# Fitting a nanobody to a thiol-specific antioxidant protein

A loop-borne tryptophan is the landmark of this site, with two aspartates just before it and an isoleucine just after. A second loop and several helical residues complete the surface. The target belongs to the alkyl hydroperoxide reductase/thiol-specific antioxidant/Mal allergen family, and the binder is a 117-residue nanobody.

Target sequence: MPPSEGETVPDFASLLCDGETFRSTPFSDALGARGGVVVCTGFVFSAIARNWWKRFVRAGWDEFDGVPVLGVSRDGPYAQNEFLRWLGRPDIRFFVDVNGDVSEAFDLLGDRSHMANVSTPWRSAFVLDPDREVQYAFVADDWISPLPVADIETAVADL

Starting nanobody: EVQLVESGGGLVQPGGSLRLSCAASGGTFENTYMGWFRQAPGKEREFVAAILVSKGRTAYADSVKGRFTISADNSKNTAYLQMNSLKPEDTAVYYCAKGQDDQFDDWGQGTLVTVSS

Computed backbone of the complex, before any changes:
């Protein structure tokens, strides 16, 4: 089961991309003073990923005070950095999950039979406090439905 | 083999309406994703709308939300795009697409929509 409200998500370390470079970073070190938002995405640059990440940037998700937004996708770091540049270099970072270990630990992997059975995380958002306790969780059960932007923003405001 | 045939394009005045149809043949229609994309001259093809046929769940680009409605009729293997309150910026070739997820593999040949006075 993916993490739900009141649960503590696993810690991990992986490459963290900022639109220019990347370095190994513990997840707990990437959180802000009030917590953070983890957003899992199938592949960057897909039509749906481009659609939703542009909306997140326009909504000001790169400006949450003390609450960084952290993307997760199975793309490599060069693709993630190119995506961040394409978005206009917002103050948003992406964790590299090429091997799928983070997505698996969150129980988010969905098989894509039409894509040669590649597994990618279901699109999801987790609003976390500084101790990685889930305050709000959304996990999509299809490949197109929107993340609930207003509900996520309310959860961020309540941190 | 999947074939997608768009129809319903044409010339319309700003503020007008148009309904595009996409008839799908070959392969299954249930549990598929149908989508509409558009491409204006000199621009990249952009996402317009998508529907998960089995559940009727939809997604829209911000530029069309509230004006366009995607729908599907499983008995006719057909997806539709109802376009209301059309603007000159909506002028493009509109493509129907079909996939098993948000990766659209099958594409129609396109239908031209021109919004001009």
């Amino acid at each position: 089961m993916p993490p739900s409200e009141g649960e503590t998500v696993p810690d991990f370390a992986s490459l963290l991309c900022d639109g220019e470079t990347f370095r190994s970073t513990p997840f707990s070190d990437a959180l802000g003073a009030r917590g953070g938002v983890v957003v899992c995405t199938g592949f960057v640059f897909s039509a749906i990923a481009r659609n939703w990440w542009k909306r997140f940037v326009r909504a000001g998700w790169d400006e949450f005070d003390g609450v960084p937004v952290l993307g997760v996708s199975r793309d490599g770091p060069y693709a993630q950095n190119e995506f961040l540049r394409w978005l206009g270099r917002p103050d948003i970072r992406f964790f590299v999950d090429v091997n799928g270990d983070v997505s698996e630990a969150f129980d988010l992997l969905g098989d894509r039979s039409h894509m040669a059975n590649v597994s990618t995380p279901w699109r999801s958002a987790f609003v976390l406090d500084p101790d990685r306790e889930v305050q709000y969780a959304f996990v999509a059960d299809d490949w197109i439905s929107p993340l609930p932007v207003a509900d996520i923003e309310t959860a961020v405001a309540d941190l | 083999e999947v074939q997608l045939v768009e129809s319903g394009g044409g010339l319309v005045q700003p503020g007008g309406s148009l309904r595009l149809s996409c008839a799908a043949s070959g392969g299954t229609f249930e549990n598929t994703y149908m989508g509409w994309f558009r491409q204006a001259p000199g621009k990249e093809r952009e996402f317009v709308a998508a529907i998960l046929v089995s559940k009727g769940r939809t997604a829209y680009a911000d530029s069309v939300k509230g004006r366009f409605t995607i729908s599907a009729d499983n008995s006719k293997n057909t997806a539709y795009l109802q376009m209301n309150s059309l603007k000159p910026e909506d002028t493009a070739v509109y493509y129907c697409a079909k996939g098993q997820d948000d990766q659209f593999d099958d594409w129609g040949q396109g239908t031209l929509v021109t919004v001009s006075s």

Every structure and binding outcome here comes from computation rather than experiment. Numbering runs sequentially along each chain, not by an antibody scheme.

At the start, the nanobody's CDR1 lies against target W143 and I144, CDR2 meets the acidic pair D141 and D142, and CDR3 reaches the loop from R112 to M115. Framework residues cover the target's helical patch. This design is our first running best.

## Trial 1: L52->G

Binder L52, in CDR2, only grazes target D142 and I144. Predicted affinity after L52->G stands level with that of the running best, so the change is not kept. Glycine stays near I144, and binder K55 gains a hydrogen bond to the target's D141 backbone. The leucine side chain seems to contribute little.

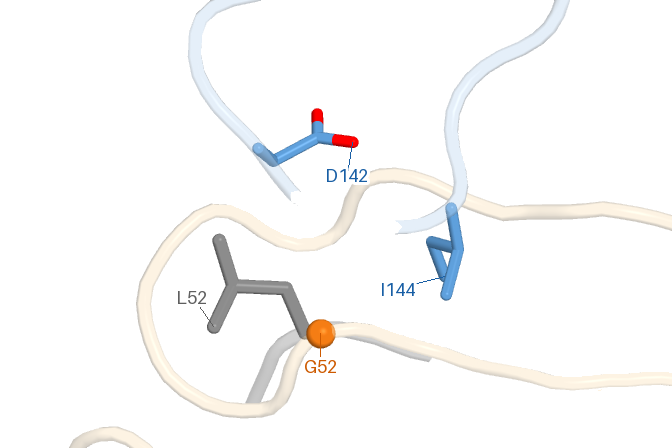
L52->G beside target D142 and I144, with the old side chain in gray, the new in orange and target residues in blue. Dashes in these pictures mark polar contacts in a single prediction; some don't hold up in repeat predictions, and the text doesn't count them.

## Trial 2: I51->L, R57->I and D102->G

Binder I51 brushes target I144, R57 forms salt bridges with D141 and D142, and D102 pairs with R112 while resting on I48 and W143. Under these three changes, modelled affinity goes down.

L51 remains peripheral, I57 lies against target D142, I144 and S145, and G102 scarcely reaches anything. Losing salt bridges in two loops plausibly outweighs the new hydrogen bonds made by binder D101.

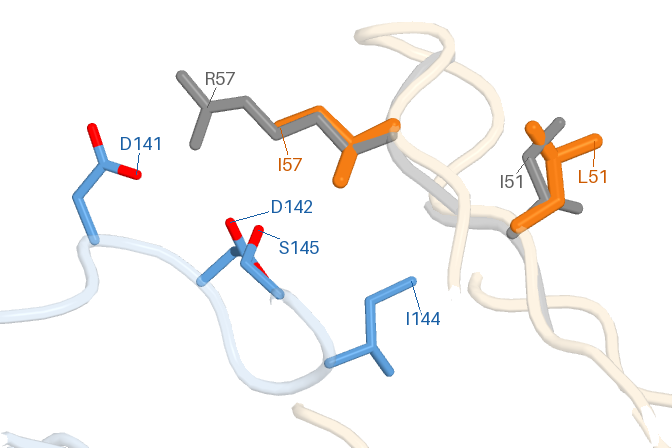
R57->I and I51->L with target D141, D142, I144 and S145.

## Trial 3: L52->G, R57->S and D105->S

These changes replace the binder's lightly engaged L52, its salt-bridging R57, and D105, which hydrogen-bonds to target H114. We'd expect binding to be stronger than the running best's, and all three carry forward.

S57 hydrogen-bonds to target D142 and S145, binder K55 takes up a salt bridge with D141, and S105 has no lasting contact. Lysine may be covering for the arginine, though no single change can be credited.

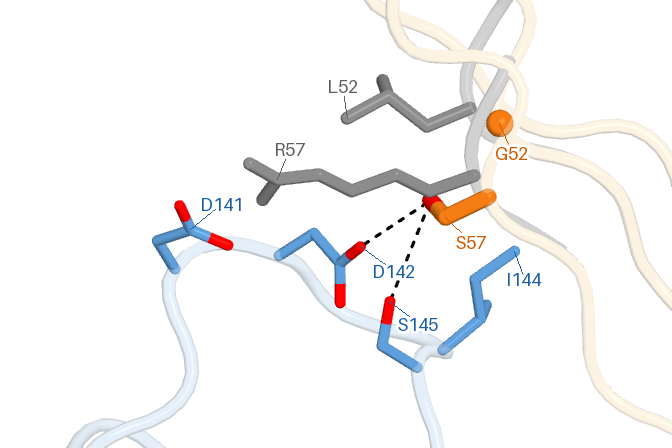
R57->S and L52->G with target D141, D142, I144 and S145.

## Trial 4: Y33->M and D101->N

Binder Y33 rests on target W143 and I144. Binder D101 lies against R112, H114, M115 and W143 and hydrogen-bonds to the backbone of S113 and H114. Per the model, binding after both changes moves sharply downward.

M33 only skims its neighbours, and N101 trades the backbone bonds for a hydrogen bond to target R112. Looser packing around W143 may contribute, since binder D102 also leaves that ring.

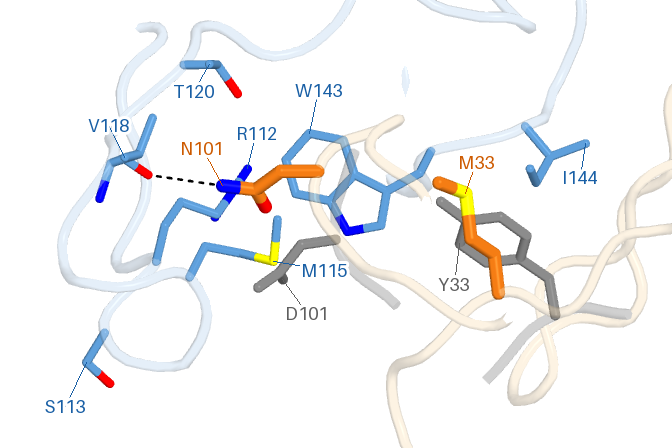
D101->N and Y33->M with target R112, S113, M115, W143 and I144.

## Trial 5: Y33->W and D101->E

The same two binder residues, both touching target W143, now grow larger. Assuming the binder acquires both changes, the complex is predicted to be much less stable.

W33 contacts target D142 and I144 but leaves W143. E101 forms a salt bridge with R112 but lacks the backbone bonds, and binder S57 loses its hydrogen bond to D142. The added bulk may unsettle the fit even though aromaticity and charge are conserved.

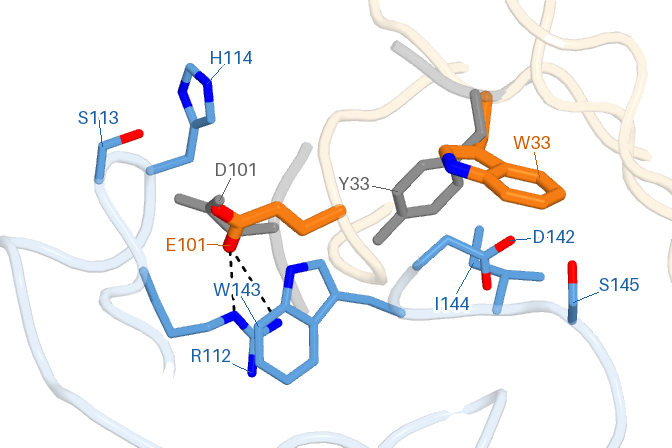
D101->E and Y33->W with target R112, H114, D142, W143 and I144.

## Trial 6: Y33->I and S105->D

Binder Y33 still sits on target W143 and I144, while S105, here reverting to aspartate, has no regular partner. The variant is predicted to bind more avidly than the running best, and replaces it.

The changed residues' own contacts don't explain this, as I33 hardly reaches I144 and D105 holds nothing steadily. Elsewhere, the binder's Y60 backbone bonds to target N51, and D101 regains a salt bridge with R112 while losing its backbone bonds. The benefit may be indirect.

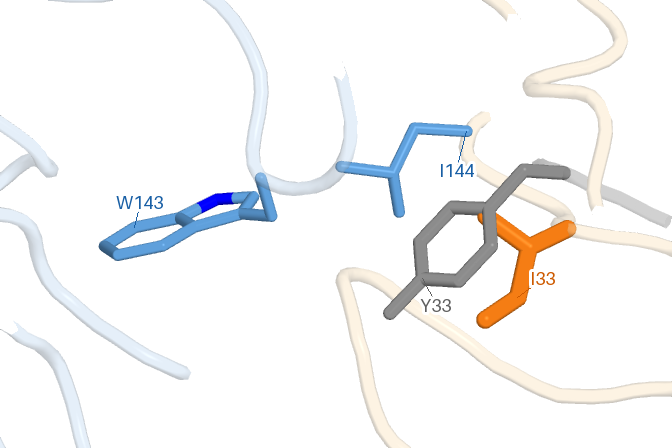
Y33->I beside target W143 and I144.

## Trial 7: I51->S and D101->S

Binder I51 is at the fringe of target I144, and D101 now pairs with R112 and touches W143. Computed affinity after both changes stands below that of the running best.

S101 hydrogen-bonds to target H114 and still meets W143, but has no charge to offer R112. That could be the cost, or serine at 51 could support CDR2 less well.

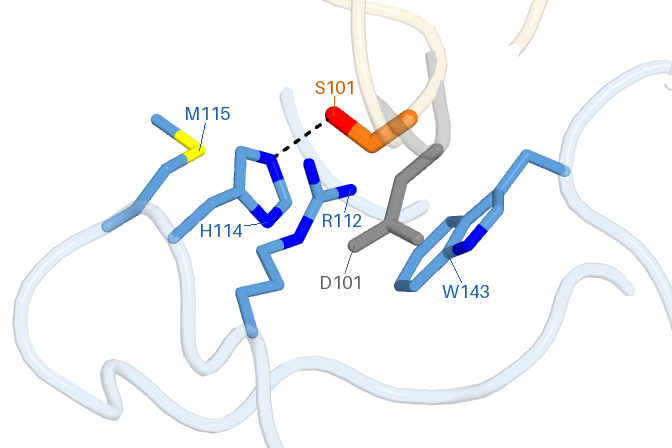
D101->S with target R112, H114, M115 and W143.

## Trial 8: I33->M, S57->Y and D102->E

Binder I33 grazes target I144, S57 hydrogen-bonds to D142 and touches I144, and D102 pairs with R112 against I48 and W143. Under these changes, predicted affinity goes down steeply.

M33 meets target I144, Y57 bonds to D141, and E102 keeps R112 while bonding to S46. However, binder K55 and D101 both lose their salt bridges, so the longer side chains may gain contacts at their neighbours' expense.

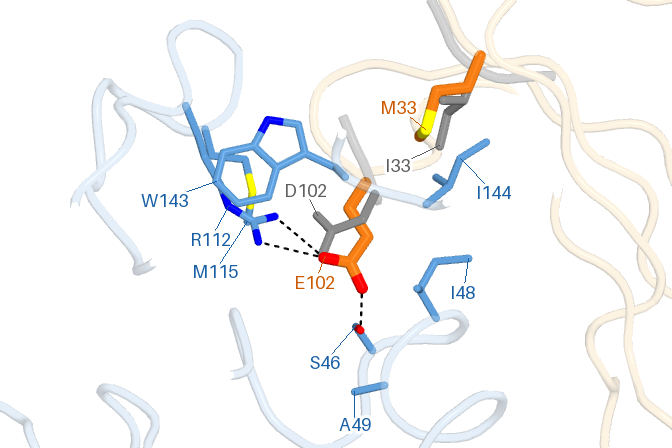
D102->E and I33->M with target S46, I48, R112, W143 and I144.

## Trial 9: S57->M and F104->I

Binder S57 engages target D142 and I144, and F104, in CDR3, rests on the helical A47. For this variant, we'd expect binding to be far weaker than the running best's.

No reliable bound arrangement emerges, so there are no new contacts to read. Losing either the hydroxyl or the aromatic ring could matter.

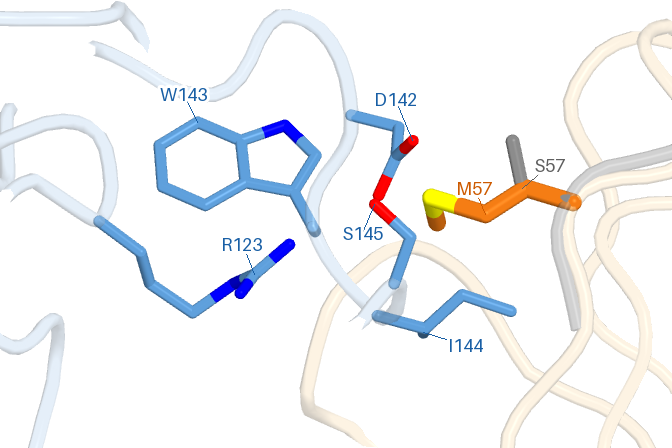
S57->M laid onto the earlier design's pose, with target R123, D142, W143, I144 and S145.

## Trial 10: D101->Y

Binder D101 makes a salt bridge with target R112 and leans on W143. Per the model, binding after D101->Y moves upward, and this becomes the running best.

Tyrosine lies against target R112, H114, M115 and W143 and hydrogen-bonds to the backbone of S113 and H114. Here the credit belongs to one change. A broad ring with a polar tip probably suits this spot because it can pack against both target loops and still satisfy backbone groups, more than repaying the lost charge.

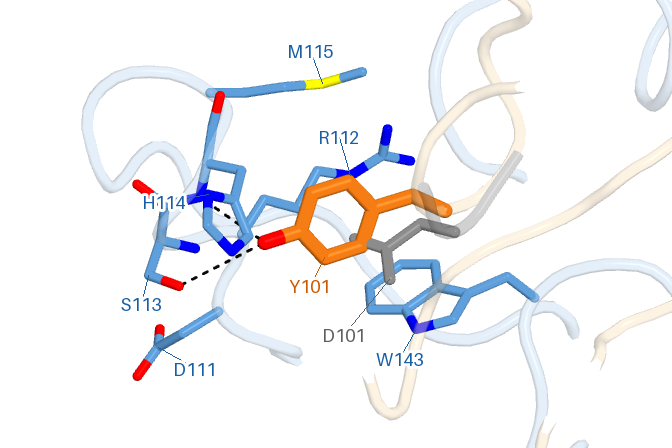
D101->Y with target D111 through M115 and W143.

## Trial 11: D102->M

Binder D102 touches target I48 and, with 101 now neutral, supplies the remaining salt bridge to R112. Assuming the binder acquires D102->M, the modelled complex is far less stable.

The variant finds no convincing placement. This lone change shows that position 102 matters, most likely because a short carboxylate complements the arginine in a way that methionine cannot.

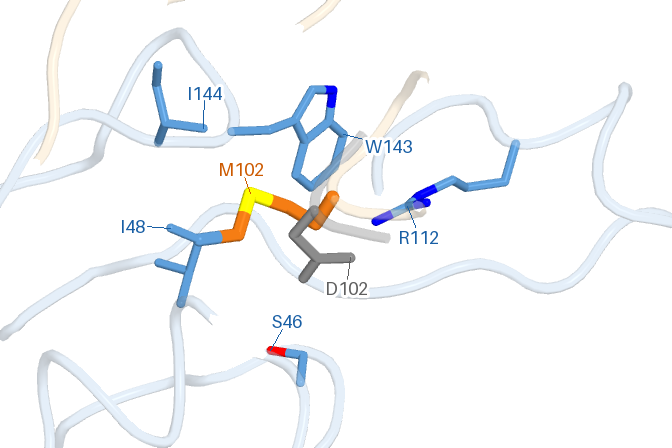
D102->M with target S46, I48, R112, W143 and I144.

## Trial 12: S57->Y

Binder S57 sits against target D142 and hydrogen-bonds to it. The S57->Y variant is expected to bind about as well as the running best, so serine stays.

Y57 contacts target D142 and I144 without that bond, and binder K55 loses its bond to the D141 backbone. Extra packing may offset the polar losses. This change alone is therefore unlikely to explain trial 8.

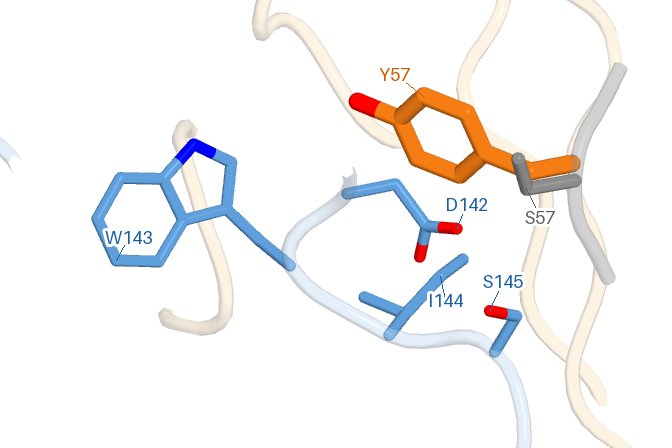
S57->Y with target D142, W143, I144 and S145.

## Trial 13: T58->W and Y101->W

Binder T58 skims target I144, S145 and P146, while Y101 spans the R112 loop and W143. Predicted affinity after the two changes stands below that of the running best.

W58 settles on target P146. W101 keeps the S113 backbone bond but loses both packing and bonding at H114, and binder S57 no longer bonds to D142. The larger ring may fit the loop less well, though either change could be responsible.

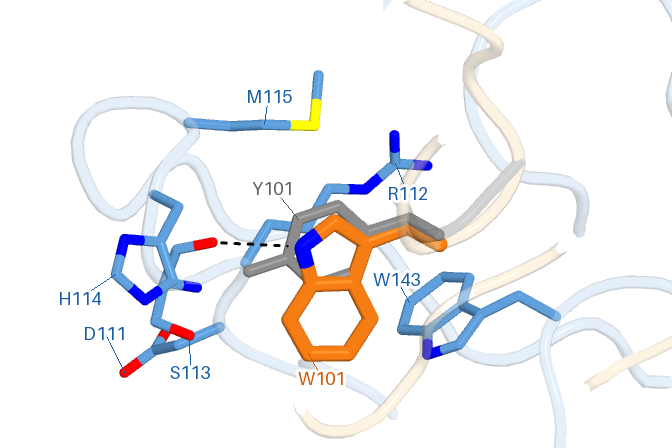
Y101->W with target D111 through M115 and W143.

## Trial 14: N31->Q, A50->H and T58->N

All three binder residues make only glancing contact: N31 with target W143, A50 with I48 and I144, and T58 with I144 through P146. Under these changes, computed affinity falls a long way.

The binding geometry is too uncertain to interpret. Histidine might crowd the two target isoleucines where alanine fits, but that is a guess among three changes.

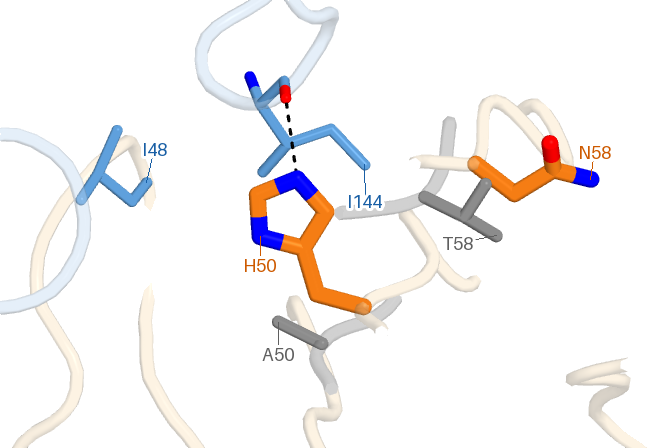
A50->H and T58->N with target I48 and I144.

## Trial 15: Y101->I

Binder Y101 touches target R112, H114, M115 and W143 and bonds to the loop backbone. For the Y101->I variant, we'd expect binding to be much weaker than the running best's.

Isoleucine retains R112 and W143 but loses H114, M115 and the hydrogen bonds. Hydrophobicity alone seems insufficient, since this short, branched side chain has neither tyrosine's reach nor its polar group.

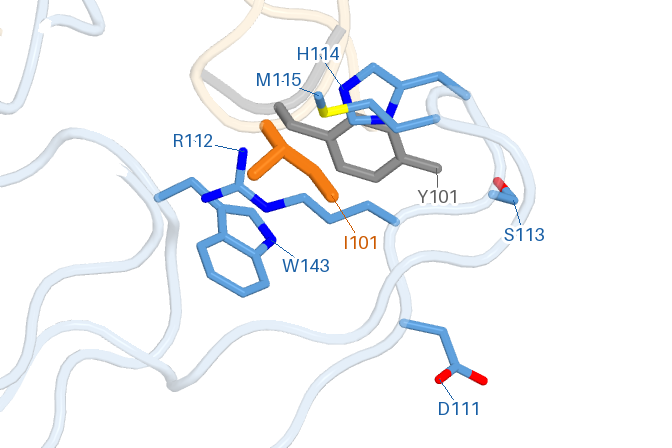
Y101->I with target D111 through M115 and W143.

## Trial 16: S57->L, A59->F and D102->N

Binder S57 bonds to target D142, A59 nestles against W52 and I144, and D102 pairs with R112. Per the model, binding after these changes moves far downward.

No dependable complex is predicted. Neutralizing 102 is a natural suspect after trial 11, although phenylalanine may also overfill the space at 59.

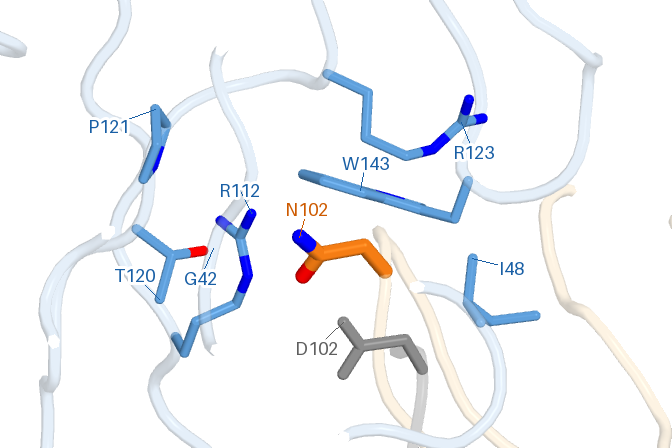
D102->N with target I48, R112, T120, R123 and W143.

## Trial 17: Q100->L and Y101->W

Binder Q100 rests on target H114, which Y101 also engages along with its loop neighbours and W143. The variant is predicted to bind less avidly than the running best.

L100 preserves the H114 contact, while W101 again bonds to the target's S113 backbone and misses H114. Seeing the same loss as in trial 13 points toward tryptophan, though it is never tested alone.

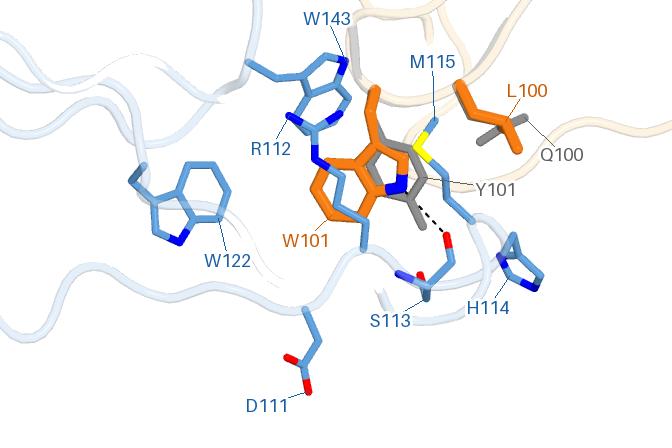
Y101->W and Q100->L with target R112, S113, H114, M115 and W143.

## The overall best and what this target wants

The best design comes from trial 10 and is predicted to bind far better than the start. It carries Y33->I, L52->G, R57->S and D101->Y, with position 105 back at its original aspartate.

Final nanobody: EVQLVESGGGLVQPGGSLRLSCAASGGTFENTIMGWFRQAPGKEREFVAAIGVSKGSTAYADSVKGRFTISADNSKNTAYLQMNSLKPEDTAVYYCAKGQYDQFDDWGQGTLVTVSS

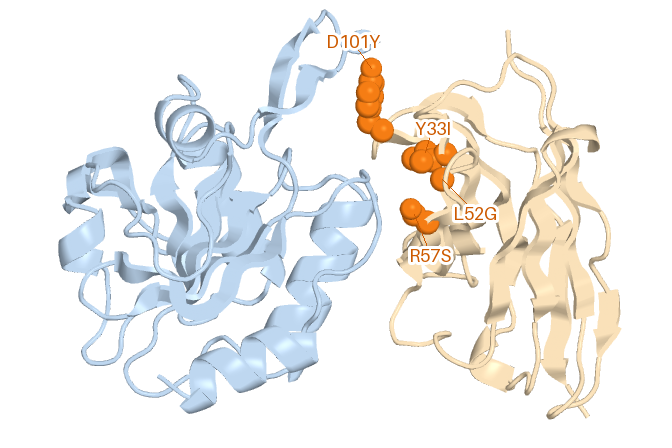
The whole final complex, with the target pale blue, the binder pale orange and side chains that differ from the start as orange spheres.

The predictions most clearly favor a pair in CDR3: tyrosine at 101, spanning target W143 and the R112 loop, and aspartate at 102, pairing with R112. Isoleucine at 101 and methionine at 102 are each very costly alone, and every variant replacing D102 fares worse.

In CDR2, they favor K55 and S57 facing the target's acidic pair, with tyrosine tolerated at 57 and no side chain needed at 52. In CDR1, isoleucine serves at 33, whereas methionine and tryptophan appear only in much poorer combinations.

The modelled interface also uses binder F37, F47 and F104 against target A47, I48 and N51, and binder D62 against target R55 and R58, though none is tested singly. The predictions lean toward keeping these aromatic and charged contacts and avoiding bulk at binder A50 and A59, with the caveat that those alanines are only ever changed alongside other residues.